# Designing an antibody Fv against CutA

The target is the bacterial divalent-cation tolerance protein CutA.

Target sequence: MSKNNQYGIVMTTTDSQDEAARLAQGLVEQKLAACVQILNITSYYAWEGKIENSPEYLMLIKTNQGCYDDVEQFLTQHHSYDVPEIVQAPIQRGLPAYLQWIDENTR

Starting Fv, numbered sequentially along each chain: VH: QVQLQQSGAELSKPGASVKMSCKASGYKDRLPMIHWIKQRPGQGLEWIGYIIIEIGATEYNQNFKDKATLTADKSSSTAYMELSSLTSEDSAVYYCARRLYALAYWGQGTTLTVSS VL: DIQLTQSPSSLAVSAGDNVTMSCKSSQSLQYKFSGENLLAWYQQKPGQSPKLLIYWGSTRYSGVPDRFTGSGSGTDFTLTISRVQVEDLAIYYCHQYSKGHTFGGGTKLEIK

The two are predicted to dock like this:
């Protein structure tokens, strides 16, 4: 089987800027992500019979799909939420040099 | 702000069942887990399992799969543990706990005494 | 599957002493790609619930005095209490949360 050349964006959220930064730094240091982008968001959701909202930080984790399981494990073990949002969207197409850079900076 | 309030002490007979509760409040995530831990005098701490209140999903320590049943009522944010076929080995303090990286929040414990 | 062995099972010291206790794991608790270890320490005073002292092997939980220090890596971990005080009378437990959950058998600390 050839090296996985498929790519994805793993997404997770947290309500703490310090946690987002800590998780992002860990993911890049461990070569589980080439880049992590952090965005301020407002999340809307049902909670105890009402629609509530709260500010959060959305993390866009750029990686190869072969790293997904390790990214998921890293996040579940280091995240303050018991069941954090962890989902991946595949990168169907990308600039070849950028995708090569992802390969060079991930395991 | 996280608070865990456990039900009161139980006195039971061998062979019976008992159900105890843990009411959780003050949590921030949408899918909170409640962990359950057993402590017999002189035996230390044993992890029983957890339940995710909102969806009822559970995981059990192998040693407790035939002893403990975890359920929840999401409308009251309450986790329950039922212990079946009680023996003297089940006499212990039972804690519920919440994770913040490790088990940072503990209930006050429910003491179960099984006497013949 | 992971076993934790704590030693000694008990010790008695005078107030002001420094104490060290050990927790050894049957498997590495270090996360694959980081230096963080998935090990915690708890203090349980008589008649009370356990209280978290240390997580990730060496990170002090909020409000824990700095005389409590967690150290070690992989399979060998140490809790050190400097200048032990009378209120430190307790049983101390280590806990792994890398694969499932396991507690050590505890170290009972008595103060003379």
């Amino acid at each position: 089987m050839s090296k996985n050349n498929q790519y994805g964006i793993v997404m997770t959220t947290t309500d703490s800027q310090d946690e987002a930064a800590r998780l992002a730094q860990g993911l890049v240091e461990q070569k589980l992500a080439a880049c992590v982008q952090i965005l301020n968001i407002t999340s809307y959701y049902a909670w105890e019979g009402k629609i509530e909202n709260s500010p959060e930080y959305l993390m866009l984790i750029k990686t190869n799909q072969g790293c997904y399981d390790d990214v998921e494990q890293f996040l579940t073990q280091h995240h303050s939420y018991d069941v954090p949002e962890i989902v991946q969207a595949p990168i169907q197409r990308g600039l070849p040099a950028y995708l090569q850079w992802i390969d060079e900076n991930t395991r | 702000q996280v608070q865990l309030q456990q039900s009161g002490a139980e006195l039971s007979k061998p062979g019976a069942s008992v159900k105890m509760s843990c009411k959780a409040s003050g949590y921030k995530d949408r899918l909170p887990m409640i962990h359950w831990i057993k402590q017999r005098p002189g035996q230390g701490l044993e992890w029983i399992g957890y339940i995710i209140i909102e969806i009822g999903a559970t995981e059990y320590n192998q040693n407790f799969k035939d002893k403990a049943t975890l359920t929840a009522d999401k409308s009251s944010s309450t986790a329950y543990m039922e212990l079946s076929s009680l023996t003297s080995e089940d006499s212990a303090v039972y804690y519920c706990a919440r994770r913040l990286y490790a088990l940072a929040y503990w209930g006050q414990g429910t003491t179960l005494t099984v006497s013949s | 599957d992971i076993q934790l062995t704590q030693s000694p099972s008990s010790l008695a010291v005078s107030a002001g002493d420094n104490v060290t206790m050990s927790c050894k794991s049957s498997q590495s608790l270090q996360y694959k790609f980081s230096g963080e270890n998935l090990l915690a320490w708890y203090q349980q005073k008589p008649g009370q619930s356990p209280k978290l002292l240390i997580y990730w092997g060496s990170t002090r939980y909020s409000g824990v005095p700095d005389r409590f220090t967690g150290s070690g890596s992989g399979t060998d971990f140490t809790l050190t209490i400097s200048r032990v005080q009378v209120e430190d009378l307790a049983i101390y437990y280590c806990h792994q949360y890398s694969k499932g959950h396991t507690f050590g058998g505890g170290t009972k600390l008595e103060i003379k």

All structures and outcomes here are computed predictions, and none comes from a laboratory measurement.

1. What does VH Y27→H do in CDR-H1? Predicted binding is unchanged, so the starting design remains the reference, the best design so far. Tyrosine rests against W47 on a target strand, and histidine does the same. The smaller ring appears to serve this contact about as well.

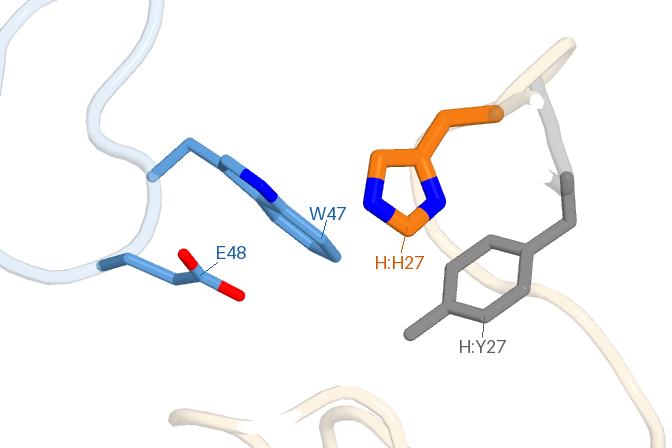
VH Y27→H beside target W47 and E48, with the old side chain in gray, the new one in orange and target residues in blue. Only one of the repeated predictions is pictured each time, with dashes for its possible hydrogen bonds; the description keeps to bonds found in a majority of the models.

2. How does VH L31→F fare in the same loop? Computed binding goes down, and leucine stays. Leucine makes a hydrophobic contact with target V83, while the phenylalanine variant cannot be placed on the target with confidence. A larger, rigid ring may fit poorly here, though there is no reliable structure to confirm that.

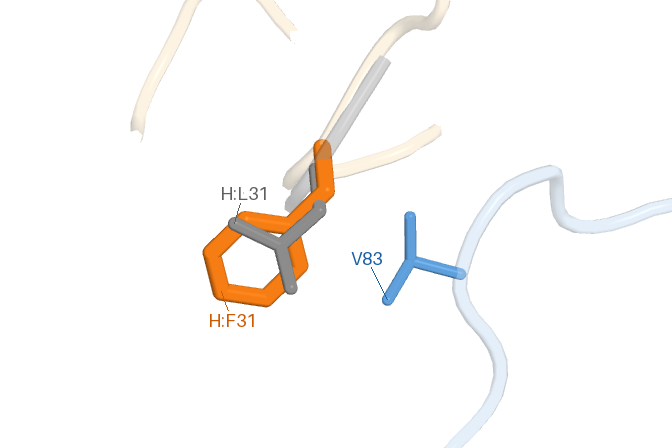
VH L31→F, shown with target V83.

3. What follows from VL E36→Q in CDR-L1? The variant scores below the reference and is dropped. Glutamate forms a hydrogen bond with target H78; with glutamine, the arrangement of the complex becomes uncertain. The two side chains have nearly the same shape, which suggests that the negative charge matters beside this histidine.

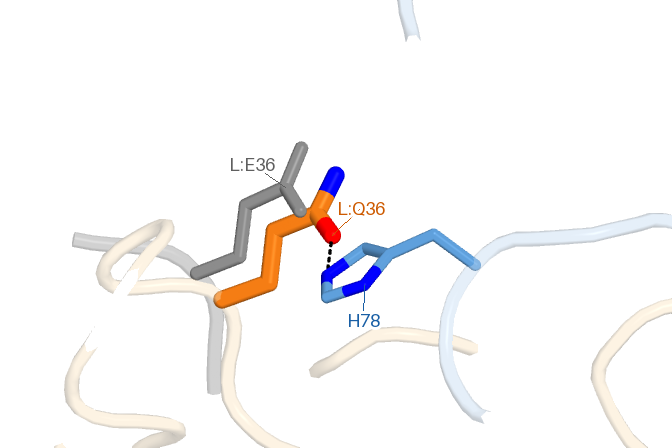
VL E36→Q, shown with target H78.

4. What happens with the pair VH Y27→W / VL S34→D? Predicted binding is about the same, and neither mutation is kept. Tryptophan loses the tyrosine's contact with target W47 and finds no lasting replacement. In CDR-L1, serine grazes target Q30 and H78, whereas aspartate grazes only Q30. Nearby, VL E36 now lies against target H78 without its hydrogen bond. The separate effects of the mutations cannot be read from this round.

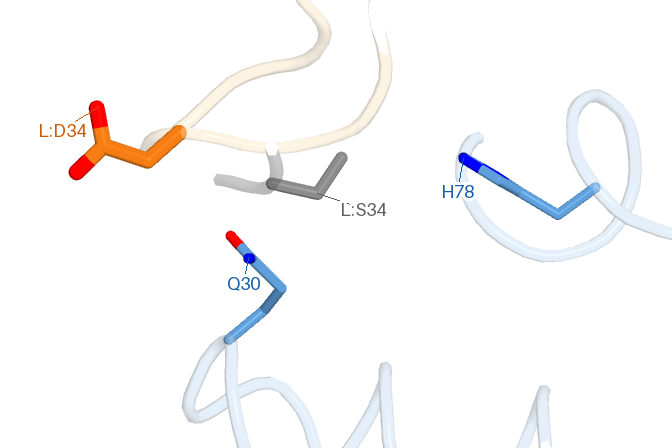
VL S34→D, shown with target Q30 and H78.

5. Does VH K28→H make a difference in CDR-H1? It scores level with the reference, so lysine stays. Lysine only brushes target D15 in this structure, while histidine hydrogen-bonds to it and also leans on target Y81. These added contacts bring no predicted gain, for reasons the structure leaves open.

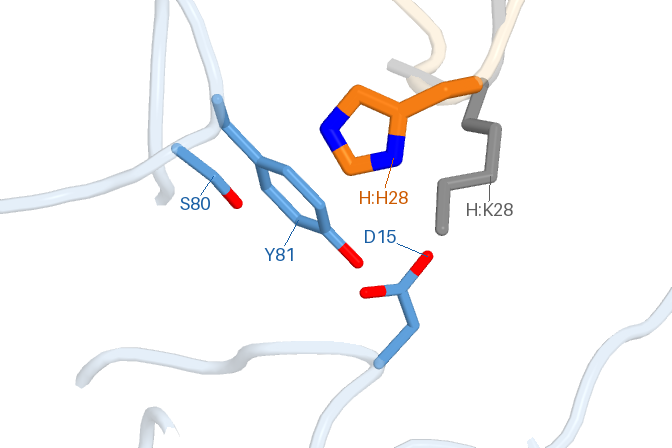
VH K28→H, shown with target D15, S80 and Y81.

6. What comes of VH Y101→F / VL S98→G, in CDR-H3 and CDR-L3? The predicted effect is neutral, and the pair is set aside. Without the tyrosine hydroxyl, VH position 101 loses its hydrogen bonds to E19 and R22 on a target helix. The ring keeps its contact with target S80 and meets R22 and H78 in place of H79. Glycine gives up the serine's faint contact with target Q77, and VL W56 comes away from target R22. New ring packing may offset these losses.

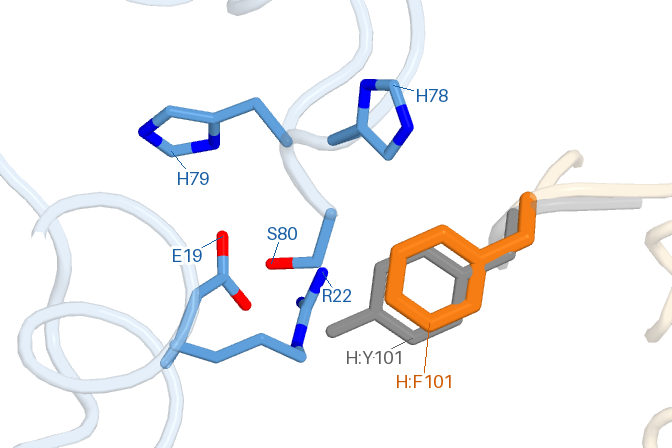
VH Y101→F, shown with target E19, R22, H78, H79 and S80.

7. How does the design respond to VL F33→V in CDR-L1? Predicted binding is improved, and this variant becomes the reference. Phenylalanine lies against target Q30, L32, D70 and R107, with its backbone hydrogen-bonded to Q30. Valine sits on the target helix at D70, Q73 and F74, and its backbone bonds to R107. VL S34 takes over contact with target F74 from VL Y31, which also loses its bond to that residue's backbone, and VL E36 settles against target H78. VH R99 trades a bond to the target backbone at S80 for one at T76. The compact side chain seems to let the Fv seat differently along the helix.

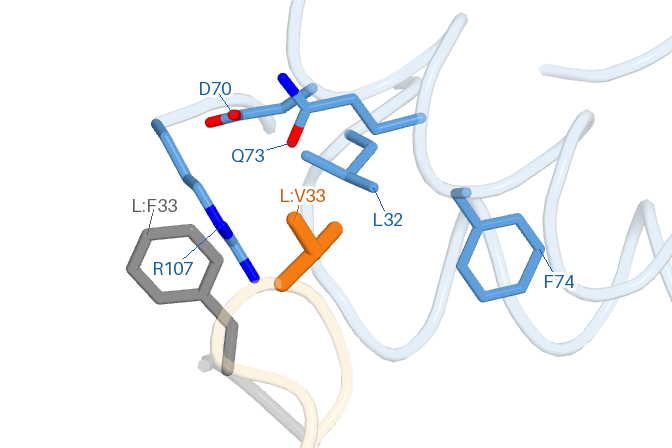
VL F33→V, with the old binder laid onto the new pose, shown with target L32, D70, Q73, F74 and R107.

8. What is the effect of VL L38→K in CDR-L1? Predicted binding is reduced, and the mutation is discarded. Leucine touches target Q77; lysine keeps that contact and adds a hydrogen bond. However, VL V33 loses its packing against target Q73 and F74, even as VL Y31 regains its bond to the F74 backbone. The long, charged side chain may cost more elsewhere in the loop than it gains locally.

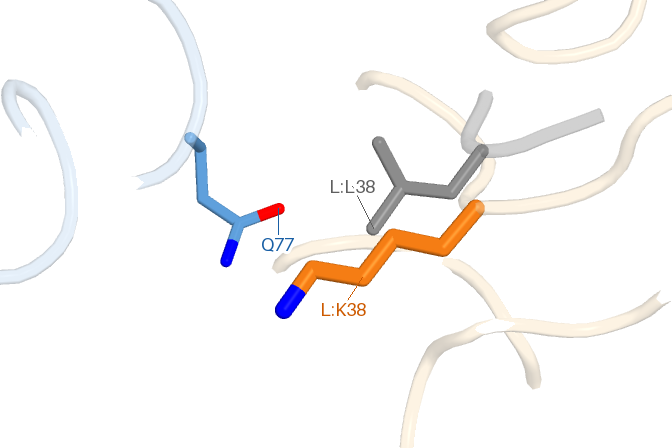
VL L38→K, shown with target Q77.

9. What about VL L38→I at the same position? Computed binding holds steady, and the reference keeps leucine. Isoleucine meets target Q77 much as leucine does, as might be expected from their similar size and nonpolar character. A salt bridge between VH K28 and target D15, present in the current reference, disappears at no evident cost.

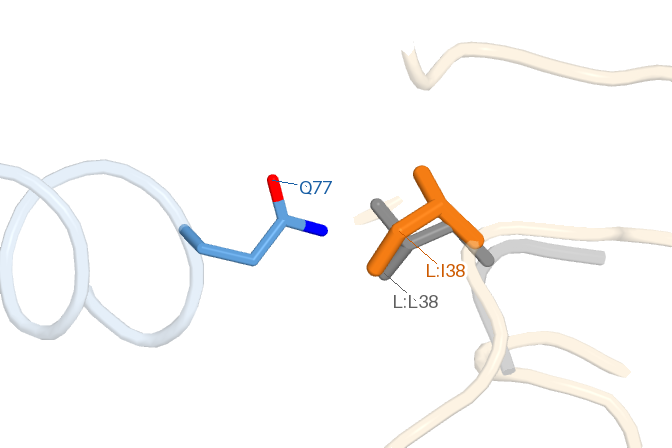
VL L38→I, shown with target Q77.

10. Where does VH R30→W in CDR-H1 leave the design? It scores below the reference, so arginine is retained. Arginine lies along target Y45 and forms a salt bridge with E56, both on strands. Tryptophan instead contacts target Y81 and hydrogen-bonds to the V83 backbone, and the bridge from VH K28 to target D15 is lost too. Since that bridge was dispensable in round 9, losing the arginine's own contacts is the likelier cause.

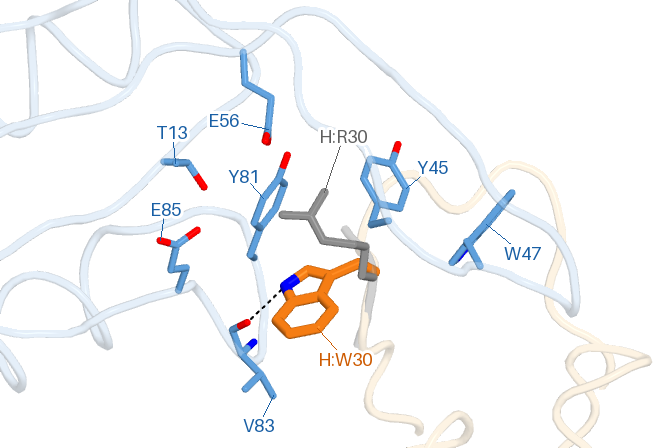
VH R30→W, shown with target residues including Y45, E56, Y81 and V83.

11. What does VH P32→L do in CDR-H1? Computed binding goes down sharply, and proline stays. Proline makes only glancing contact with target D82, yet the leucine variant has no dependable placement on the target. Proline restricts the backbone, so it may hold its neighbours VH L31 and M33 in position against target V83 and D82. Leucine could also simply be too bulky.

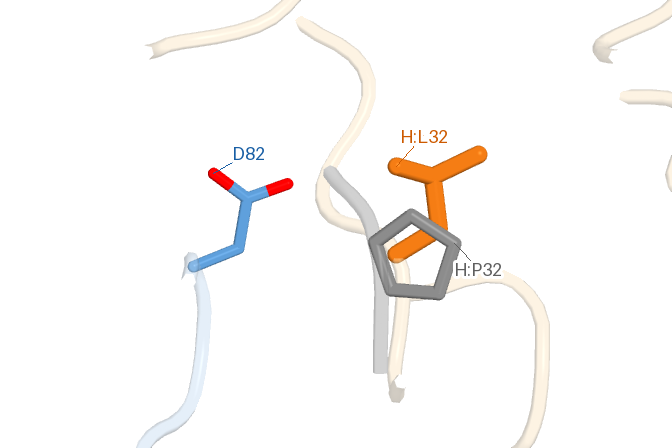
VH P32→L, shown with target D82.

12. How does VH R99→S fare in CDR-H3? The predicted effect is strongly negative, and the reference stands. Arginine hydrogen-bonds to the target backbone at T76, H79 and Y81 and forms a salt bridge with D82. With serine, no reliable complex emerges. A short, neutral side chain cannot span that network, which probably anchors the Fv where the target helix gives way to a loop.

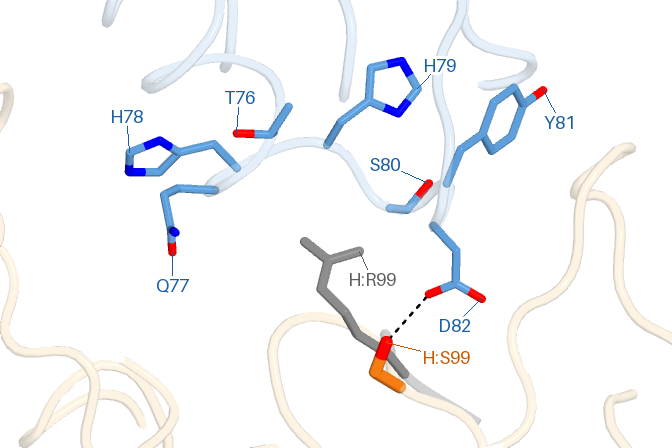
VH R99→S, shown with the target stretch from T76 to D82.

13. What happens with VL Y31→F in CDR-L1? Computed binding goes up by a large margin, making this the new reference. Tyrosine contacts target Q73, Q77 and H78 and hydrogen-bonds to the Q73 backbone. Phenylalanine gives up that bond and lies against target Q73, F74 and Q77, while VL S34 gains a hydrogen bond to target H78. Removing the hydroxyl plausibly lets the ring fit more snugly beside the target's aromatic F74.

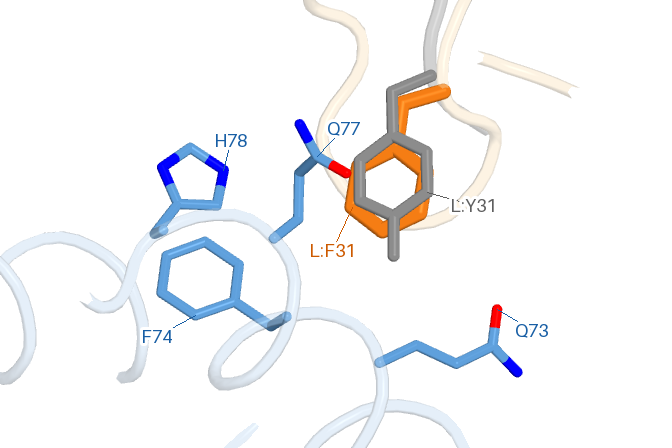
VL Y31→F, shown with target Q73, F74, Q77 and H78.

14. What does the same exchange do in CDR-H1, as VH Y27→F? Predicted binding is unchanged, and tyrosine is kept. Phenylalanine does not maintain the contact with target W47 or form another stable one. Together with rounds 1 and 4, this suggests that the contact contributes little, although only aromatic replacements have been tried.

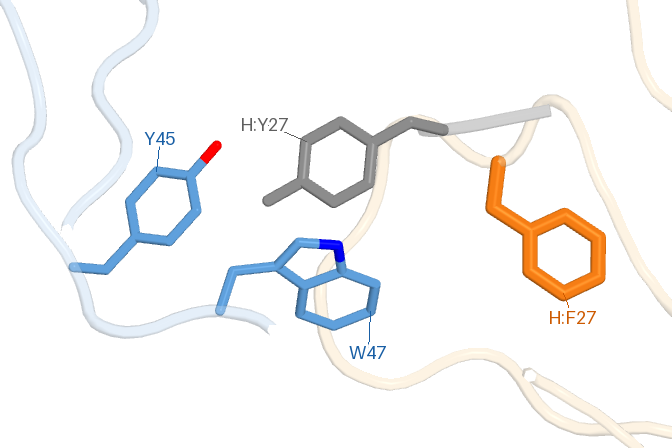
VH Y27→F, shown with target Y45 and W47.

15. What follows from VH Y101→E in CDR-H3? Predicted binding is reduced, so the mutation is not carried forward. Tyrosine hydrogen-bonds to target E19 and R22 and rests against H78 and S80. Glutamate replaces all this with a salt bridge to R22, and VH R99 loses its bonds to the target backbone at T76 and Q77. Because phenylalanine is tolerated within the pair in round 6, the ring may matter more than the polar tip.

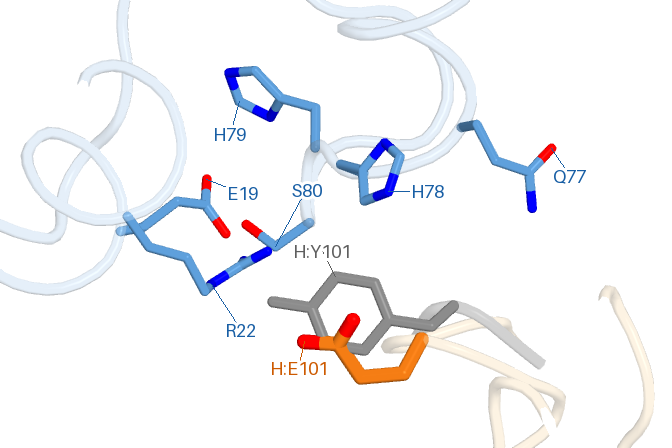
VH Y101→E, shown with target E19, R22 and Q77 to S80.

16. How does the pair VH A57→K / VL L38→N compare? It scores above the reference, and both mutations are kept. VH position 57, in CDR-H2, makes no lasting target contact before or after. Asparagine replaces the leucine's packing against target Q77 with a hydrogen bond, and VL E36 also bonds to Q77, while VL S34 loses its bond to target H78. A short, neutral amide may suit this spot better than the lysine of round 8, but neither mutation is tested alone, so the gain belongs to the pair.

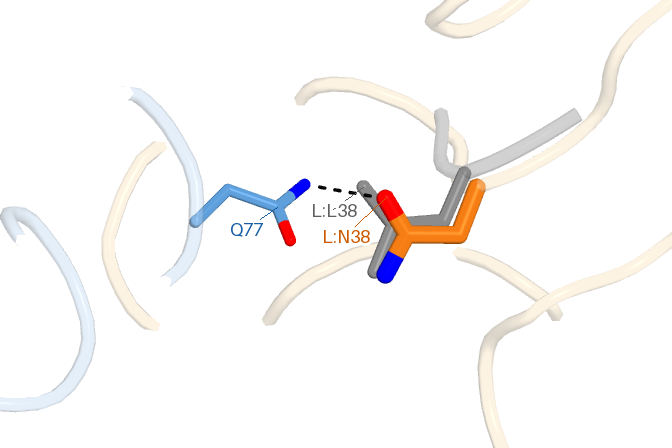
VL L38→N, shown with target Q77.

The best design is the one from round 16, carrying VH A57→K / VL Y31→F / VL F33→V / VL L38→N. It scores far above the starting Fv, and its interface is predicted with confidence.

Final sequence: VH: QVQLQQSGAELSKPGASVKMSCKASGYKDRLPMIHWIKQRPGQGLEWIGYIIIEIGKTEYNQNFKDKATLTADKSSSTAYMELSSLTSEDSAVYYCARRLYALAYWGQGTTLTVSS VL: DIQLTQSPSSLAVSAGDNVTMSCKSSQSLQFKVSGENNLAWYQQKPGQSPKLLIYWGSTRYSGVPDRFTGSGSGTDFTLTISRVQVEDLAIYYCHQYSKGHTFGGGTKLEIK

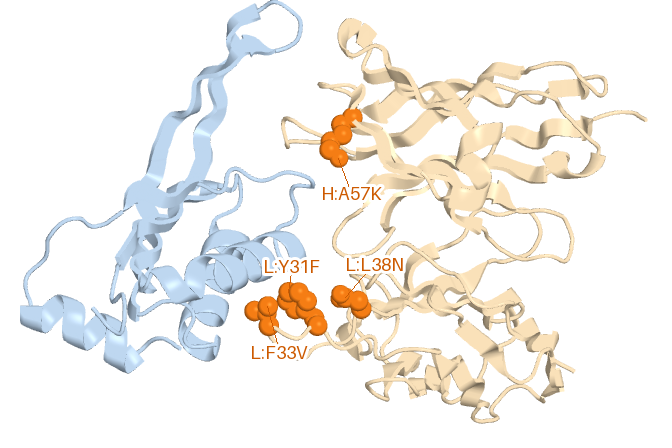
The final complex, with CutA in pale blue, the Fv in pale orange and the side chains that differ from the start as orange spheres.

Against CutA, the predictions favor a VH that holds the target loop from H79 to V83. VH R99 appears central, with the reach and charge to bond to the target backbone and, alongside VH R98, to pair with target D82. Around it they favor arginine at VH 30 for target Y45 and E56, leucine at VH 31 for target V83, proline at VH 32, and an aromatic ring at VH 101 near target R22 and H78.

In VL, they favor nonpolar side chains fitted to the target helix at D70, Q73, F74 and Q77: phenylalanine at VL 31, which brings the largest predicted gain, and compact valine at VL 33. Glutamate at VL 36 supplies hydrogen bonds to target Q77 and H78. Asparagine at VL 38 also bonds to Q77, though its support comes only in combination with lysine at VH 57. VH 27 and 28 are indifferent to the replacements tried.

The predictions argue against serine at VH 99 and leucine at VH 32 above all, and also against large aromatics at VH 30 or 31, glutamate at VH 101, glutamine at VL 36 and lysine at VL 38. A new hydrogen bond or salt bridge is no guarantee of better predicted binding, so weigh each against the contacts lost around it.